Student: The target is a bacterial phosphohydrolase: MVSLNNTSGIINTFMGLEFNLFRPTPDMIDIRDIARGLAFKGRWAGQTPQYFSIAQHSVLVADLITNGQPGNIKLALAGLLHDAAESYLGDMITPLKKALPQFSVIEENILKAVFDNFKLPMHLMREVKPYDRKSLEMEFGAFYGTESLFPQLNPEDAYEFFLETFDTLWNGAF

The starting minibinder is: MSEEERAEERSEAEFYANYFARLIGLLSRRALRHINSGRDSPAIDRYYIALIARAVRLYLYFRRELRR

Backbone model:
């Protein structure tokens, strides 16, 4: 939560940490804050026919990577965490990001702090992109096609699914 | 159908089978958590029954595809 007069950009997270939006550091990162923020935010600015969280999207990307590149556990972790900055910033639509380039800088700095905390190089983001695109196609078919293959999880179940996925990948990587 | 297309179909079926197996496990543990804590209700029960049943049917479908 950010106070109305807070020019420092410090917010309080779900786990009770102080998080600096403008100068994030790895020690401010807790996976439970990421999971909570992503699970309680809908994809597509919430405009889908049924709720589908960013957390469930993140698990889908991680699972696609696990299937497509078995044993590349760090890439699967990067896929799970590729939208982690949205846990703190919310989901901003692309046209608005393009109109506000400083938002993209803030977003990238937060993601770098997340990746540094989990010992992931930022260059993995380029390799995540094809799987993120695949997930987008599969989600679109689920929401706007004739049949959905993905049960839409409520936020609490998505939170747990994200954490279980993280625990599995983290223990396999480290 | 080419070898590349068959390999892609098996990879996709493997993805779905693994995904739904994980989802069945999650949903079952979540349902039991509600029951064991006394927080279940007819509405919550129907929610988990429907999702678990759907995940099981999809799991079995893709598992059979892997054996072809």
């Amino acid at each position: 939560m950010v106070s109305l007069n807070n020019t420092s950009g410090i917010i309080n997270t779900f786990m009770g940490l102080e998080f600096n939006l403008f100068r994030p550091t790895p020690d401010m990162i807790d996976i439970r804050d990421i999971a909570r923020g992503l699970a309680f935010k809908g994809r597509w600015a919430g405009q889908t026919p049924q709720y589908f969280s960013i957390a469930q999207h993140s698990v889908l990307v991680a699972d696609l990577i696990t299937n497509g590149q078995p044993g590349n556990i760090k890439l699967a972790l990067a896929g799970l965490l590729h939208d982690a900055a949205e846990s703190y910033l919310g989901d901003m639509i692309t046209p608005l990001k393009k109109a506000l380039p400083q938002f993209s800088v803030i977003e990238e700095n937060i993601l770098k702090a997340v990746f540094d905390n989990f010992k992931l190089p930022m260059h993995l983001m380029r390799e995540v992109k094809p799987y993120d695109r695949k997930s987008l196609e599969m989600e679109f078919g689920a929401f706007y096609g004739t049949e959905s293959l993905f049960p839409q999880l409520n936020p609490e179940d998505a939170y747990e699914f994200f954490l279980e996925t993280f625990d599995t990948l983290w223990n396999g990587a480290f | 159908m080419s070898e590349e297309e068959r390999a892609e179909e098996r990879s996709e079926a493997e993805f779905y089978a693994n995904y739904f197996a994980r989802l069945i496990g999650l949903l079952s543990r979540r349902a039991l958590r509600h029951i064991n804590s006394g927080r279940d209700s007819p509405a919550i029960d129907r929610y988990y029954i429907a999702l678990i049943a759907r995940a099981v049917r999809l799991y079995l479908y893709f598992r059979r595809e892997l054996r072809r």

Tutor: All structures and binding effects here are computed estimates that only experiments could confirm.

Student: Suppose the binder carries Y48→S. Would it bind more poorly?

Tutor: Yes, far more poorly, by prediction. Y48, on the second helix, rests against target D157 and hydrogen-bonds to it. Serine keeps no lasting contact, presumably being too short.

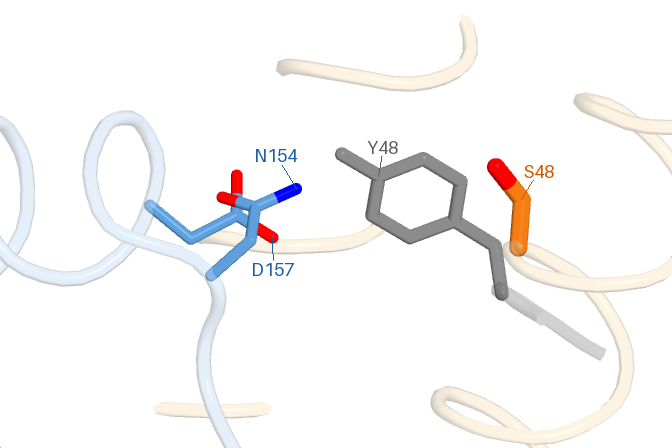
Y48→S near target N154 and D157, with the old side chain gray, the new orange and target residues blue. Only one of the repeated predictions is pictured each time, with dashes for its possible hydrogen bonds; some don't hold up in repeat predictions, and the text doesn't count them.

Student: Is the L26→F candidate better than the starting design?

Tutor: Yes, it is predicted to bind better and becomes the baseline. On the first helix, leucine touches target E160 and F161; the broader ring also reaches D157, plausibly covering that surface more fully. Binder Y47 gains a hydrogen bond to D157, while S11 loses its bonds to target N67.

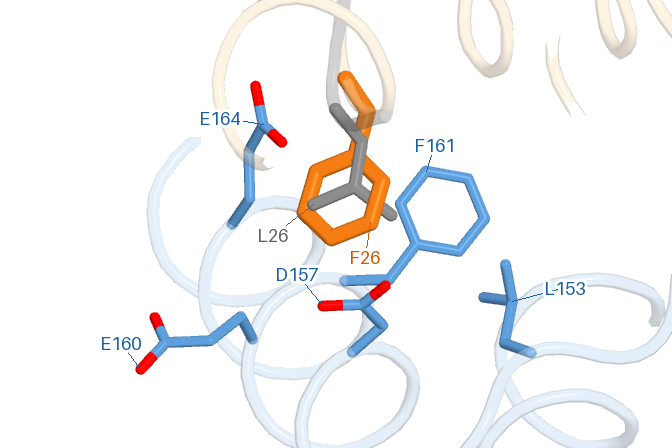
L26→F beside target D157, E160 and F161.

Student: Might R22→L, R29→K and R54→I together weaken binding?

Tutor: Yes, much poorer binding is expected. K29 preserves the salt bridge to target E164, but the hydrophobic replacements cannot make polar links. Position 22 loses its bridge to target D63 and hydrogen bond to T165, and position 54 its bonds to target S148.

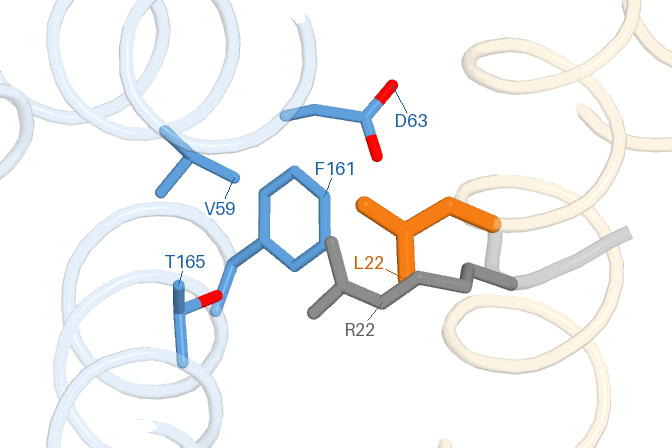
R22→L beside target D63, F161 and T165.

Student: Suppose E14→N, R22→F and L58→F are present. Is the binder poorer?

Tutor: Yes, far poorer in the predictions. F22 abandons target D63, F161 and T165 for T66 and N67. N14 loses a glancing contact, while F58 spreads across target E147 to L149. Losing arginine's links may matter, but no replacement is isolated.

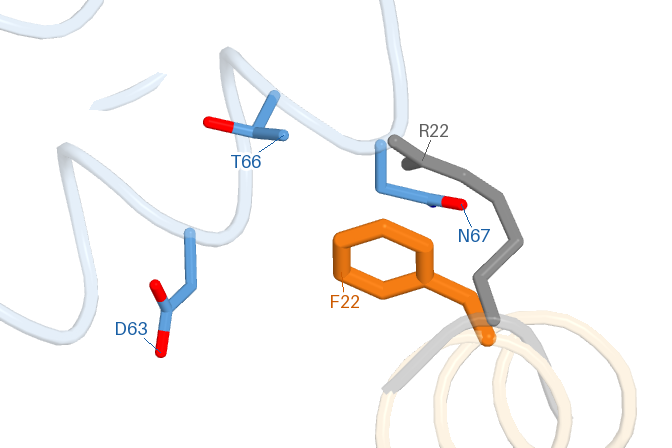
R22→F near target D63, T66 and N67, with the old binder overlaid on the new pose.

Student: Does the version with F20→S and R54→Q beat the baseline?

Tutor: Yes, modelled binding improves, and both carry forward. S20 lets go of target P151, while Q54 still touches it and hydrogen-bonds to the target S148 backbone, which isoleucine cannot. Binder S11 regains target N67. Neither replacement alone can take the credit.

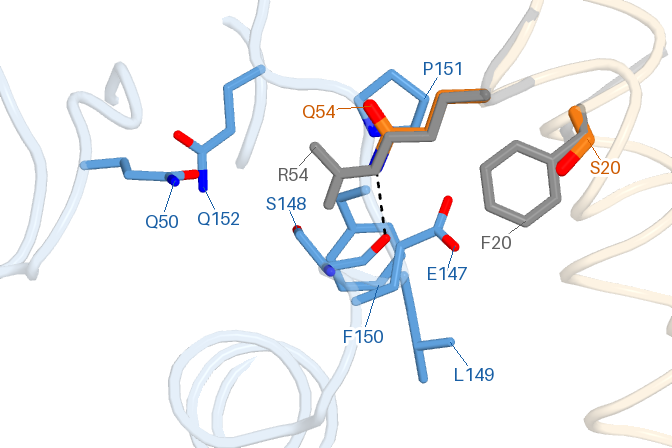
F20→S and R54→Q near target S148 and P151.

Student: Might Y16→H with A21→G bind more poorly?

Tutor: Yes, far poorer binding is expected, in a different pose. Y16 lies against target M138, L149 and F150, whereas H16 only grazes target K134. Position 21 has no stable contact either way, but glycine may loosen the first helix.

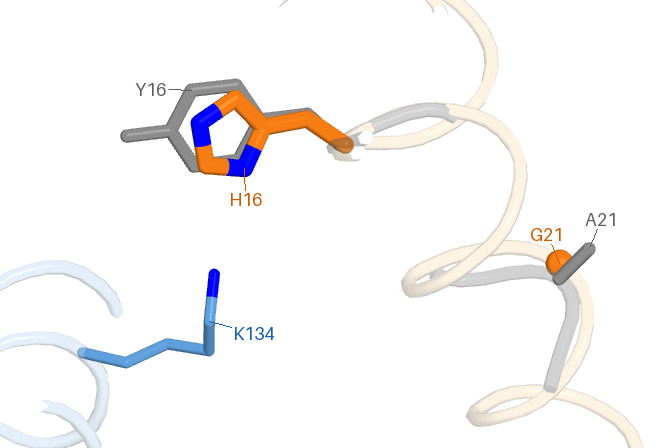
Y16→H and A21→G with target K134, the old binder overlaid on the new pose.

Student: Suppose Y16→H comes with A43→E and L58→I instead. Would binding suffer?

Tutor: No, it is predicted to improve, making this the baseline. H16 retains target L149 and F150, I58 keeps leucine's contacts with target L149 and P151, and position 43 stays unengaged. Histidine is therefore tolerable here, which casts suspicion on the earlier glycine without proving it responsible.

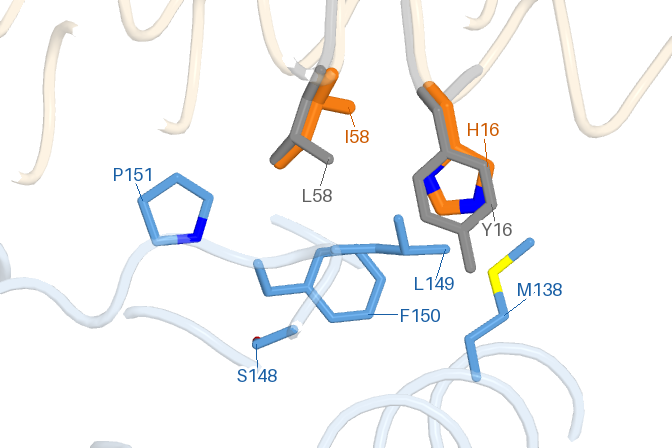
Y16→H and L58→I around target L149, F150 and P151.

Student: Is the S28→T candidate a better binder?

Tutor: No, they are on par in the predictions, so the baseline stays. Neither small hydroxyl side chain steadily touches the target.

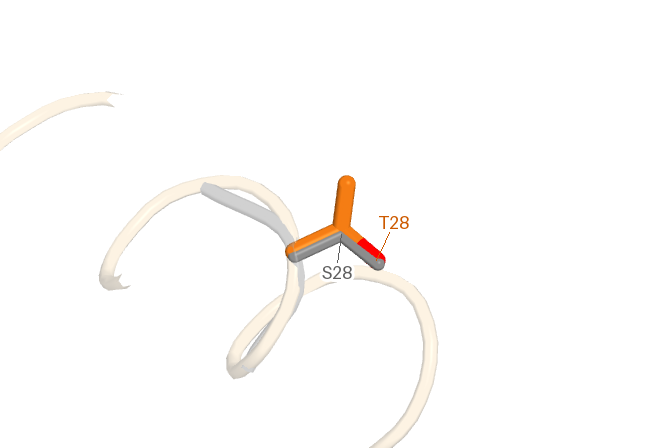
S28→T, with no target residue close enough to draw.

Student: Might F15→V, R30→I and R57→I reduce binding?

Tutor: Yes, a large drop is expected. The smaller V15 no longer reaches target D63 or F150, and the isoleucines forfeit salt bridges, from R30 to target D157 and from R57 to target E147. Any of these losses could contribute.

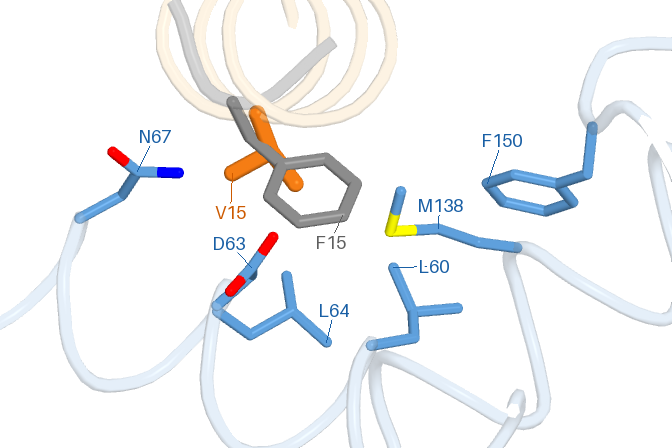
F15→V among target D63, L64, N67, M138 and F150.

Student: Suppose E8→R and F26→H are introduced. Is that a poorer binder?

Tutor: Yes, a poorer one, as modelled. Reversing the charge at position 8 removes a salt bridge to target K134. H26 still touches target E160 and F161 and hydrogen-bonds to the D157 backbone, but its more polar ring may suit F161 less.

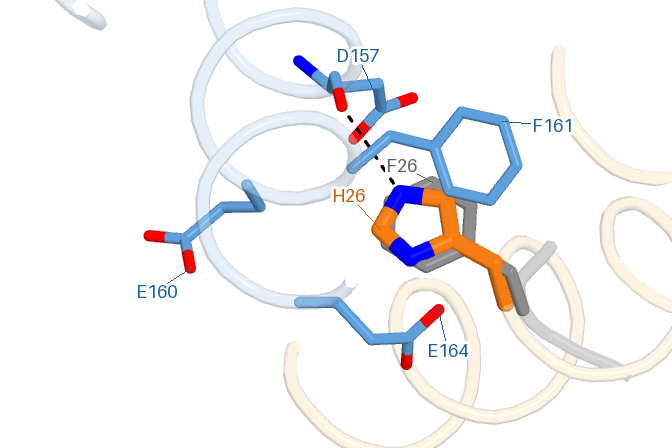
F26→H beside target D157, E160 and F161.

Student: Does Y19→W with L27→W improve on the baseline?

Tutor: No, predicted binding is far worse. W19 keeps tyrosine's neighbours and adds target V59, but loses the hydrogen bond to Q56. Position 27, previously marginal, now meets target P151 and L153 and bonds to D157. Binder L23 loses target L153, suggesting crowding by the larger rings.

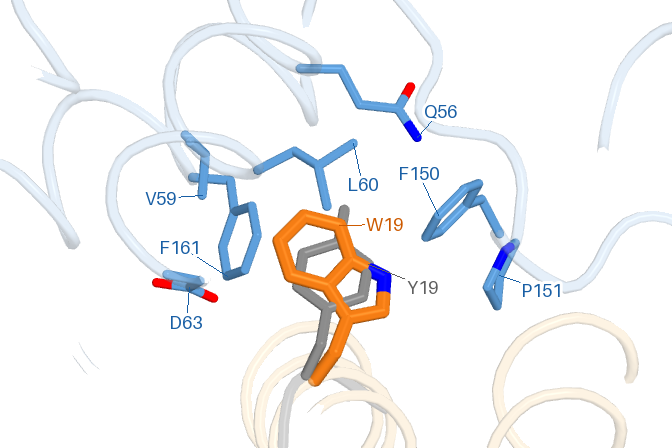
Y19→W among target Q56, V59, F150 and F161.

Student: Might R22→Y alone bind more poorly?

Tutor: Yes, poorer binding is expected. Tyrosine keeps contact with target F161 but loses the D63 salt bridge and T165 hydrogen bond. This isolated replacement suggests that those polar links matter.

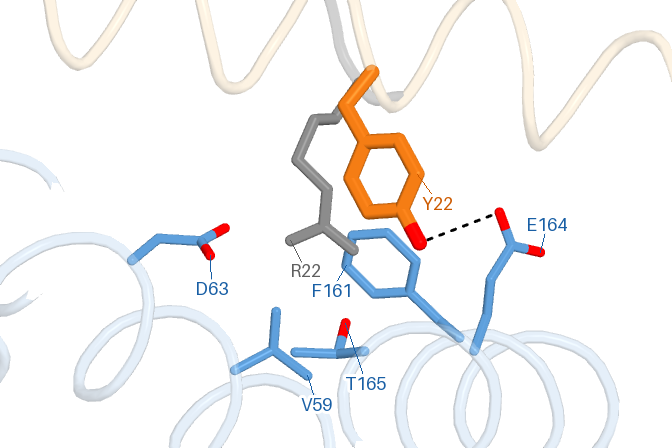
R22→Y near target D63, F161 and T165.

Student: Suppose the candidate has H16→F, F26→L and Y47→R. Would it be poorer?

Tutor: Yes, computed binding falls. F16 adds target M138, but L26 gives up target D157. R47 trades hydrogen bonds with target N154 and D157 for a salt bridge to D157. Undoing the earlier gain at position 26 probably contributes.

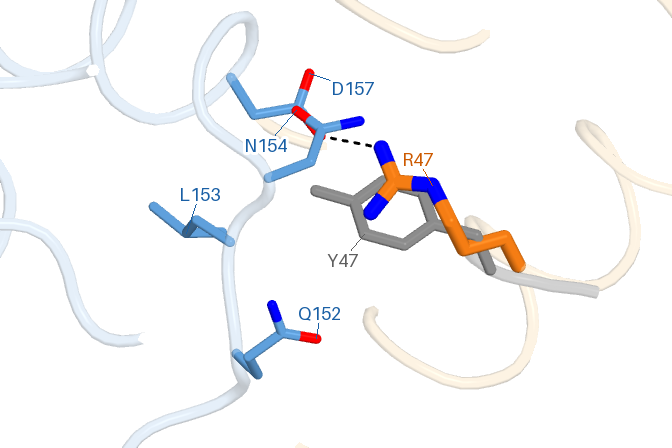
Y47→R beside target N154 and D157.

Student: Is the version with F15→Y, Y47→T and Q54→L better?

Tutor: No, it is predicted to be much poorer. Y15 leaves target D63, M138 and F150 and meets G68, perhaps to accommodate its hydroxyl. The short T47 loses target N154 and D157, and L54 cannot hydrogen-bond to target S148.

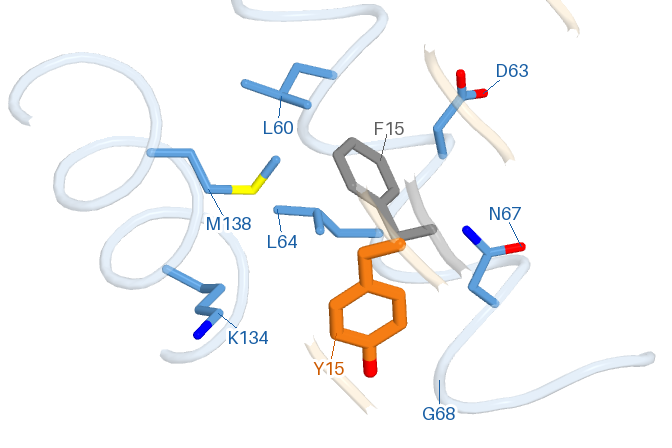
F15→Y among target L64, N67, G68 and M138.

Student: Might R22→Q with L23→A weaken the interaction?

Tutor: Yes, weaker binding is expected. Neutral Q22 keeps target F161 and T165 but lacks the D63 salt bridge. L23 nestles among target P151, L153 and F161, whereas alanine merely brushes P151, probably leaving that hydrophobic patch underfilled.

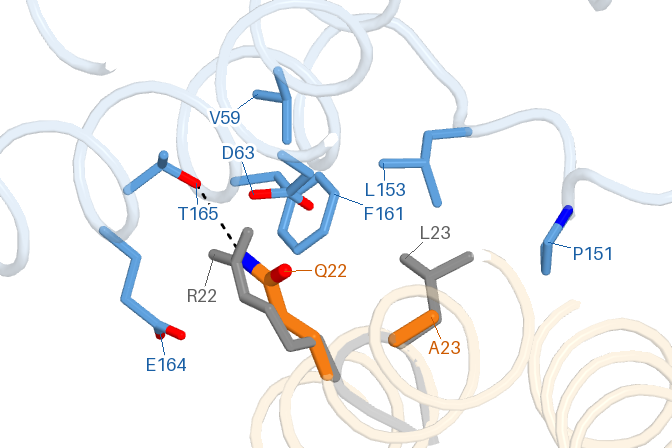
R22→Q and L23→A near target D63, P151, L153 and F161.

Student: Suppose F26→M and I58→F are present. Does binding decline?

Tutor: Yes, sharply, by prediction. M26 exchanges target E160 for L153 and E164, and F58 adds target S148 and F150, while binder Q54 loses its bond to S148. The added contacts may come at the expense of neighbouring ones, though the cause is unclear.

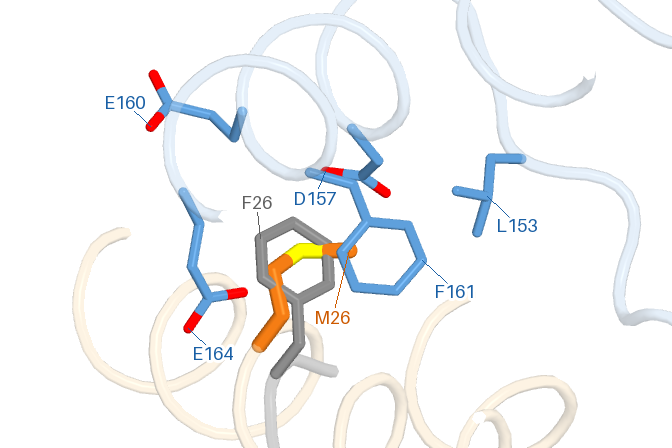
F26→M among target L153, D157, E160, F161 and E164.

Student: Is E8→D with R22→K better than the baseline?

Tutor: No, predicted binding is similar, and neither replacement is kept. The shorter D8 loses the salt bridge to target K134. Lysine preserves arginine's links to target D63, F161 and T165, consistent with a preference for a long, positive side chain.

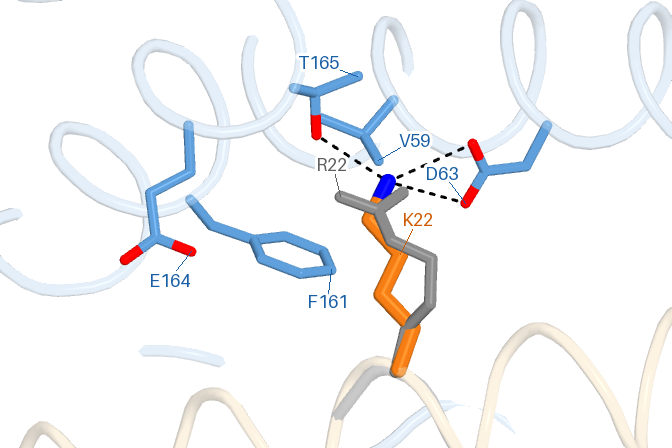
R22→K beside target D63, F161 and T165.

Student: Which design is best overall?

Tutor: The one carrying Y16→H, F20→S, L26→F, A43→E, R54→Q and L58→I, with a confidently modelled interface and far better predicted binding than the start: MSEEERAEERSEAEFHANYSARLIGFLSRRALRHINSGRDSPEIDRYYIALIAQAVRIYLYFRRELRR

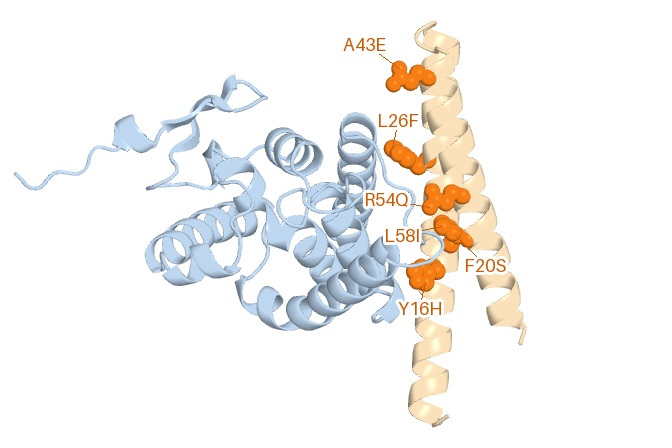
The final complex, with the target pale blue, the binder pale orange and changed side chains as orange spheres.

Student: What does this target want from a binder?

Tutor: On the first helix, the predictions favor a largely hydrophobic face: F15 against target L64, M138 and F150, Y19 bonding to target Q56, and L23 and F26 against target F161. Positive side chains flank it, with arginine or lysine at 22 meeting target D63, R29 meeting target E164 and R30 meeting target D157.

On the second helix, they favor Y47 and Y48 hydrogen-bonding to target D157, with Q54 and I58 along the target's S148 to P151 loop. The evidence is cleanest at binder positions 22, 26 and 48, each changed alone.

They disfavor removing the charge at 22 or shortening Y48 to serine. Less certainly, since these replacements come in groups, they disfavor shrinking F15 or L23, adding bulk at 19, 27 or 58, and putting glycine within the first helix.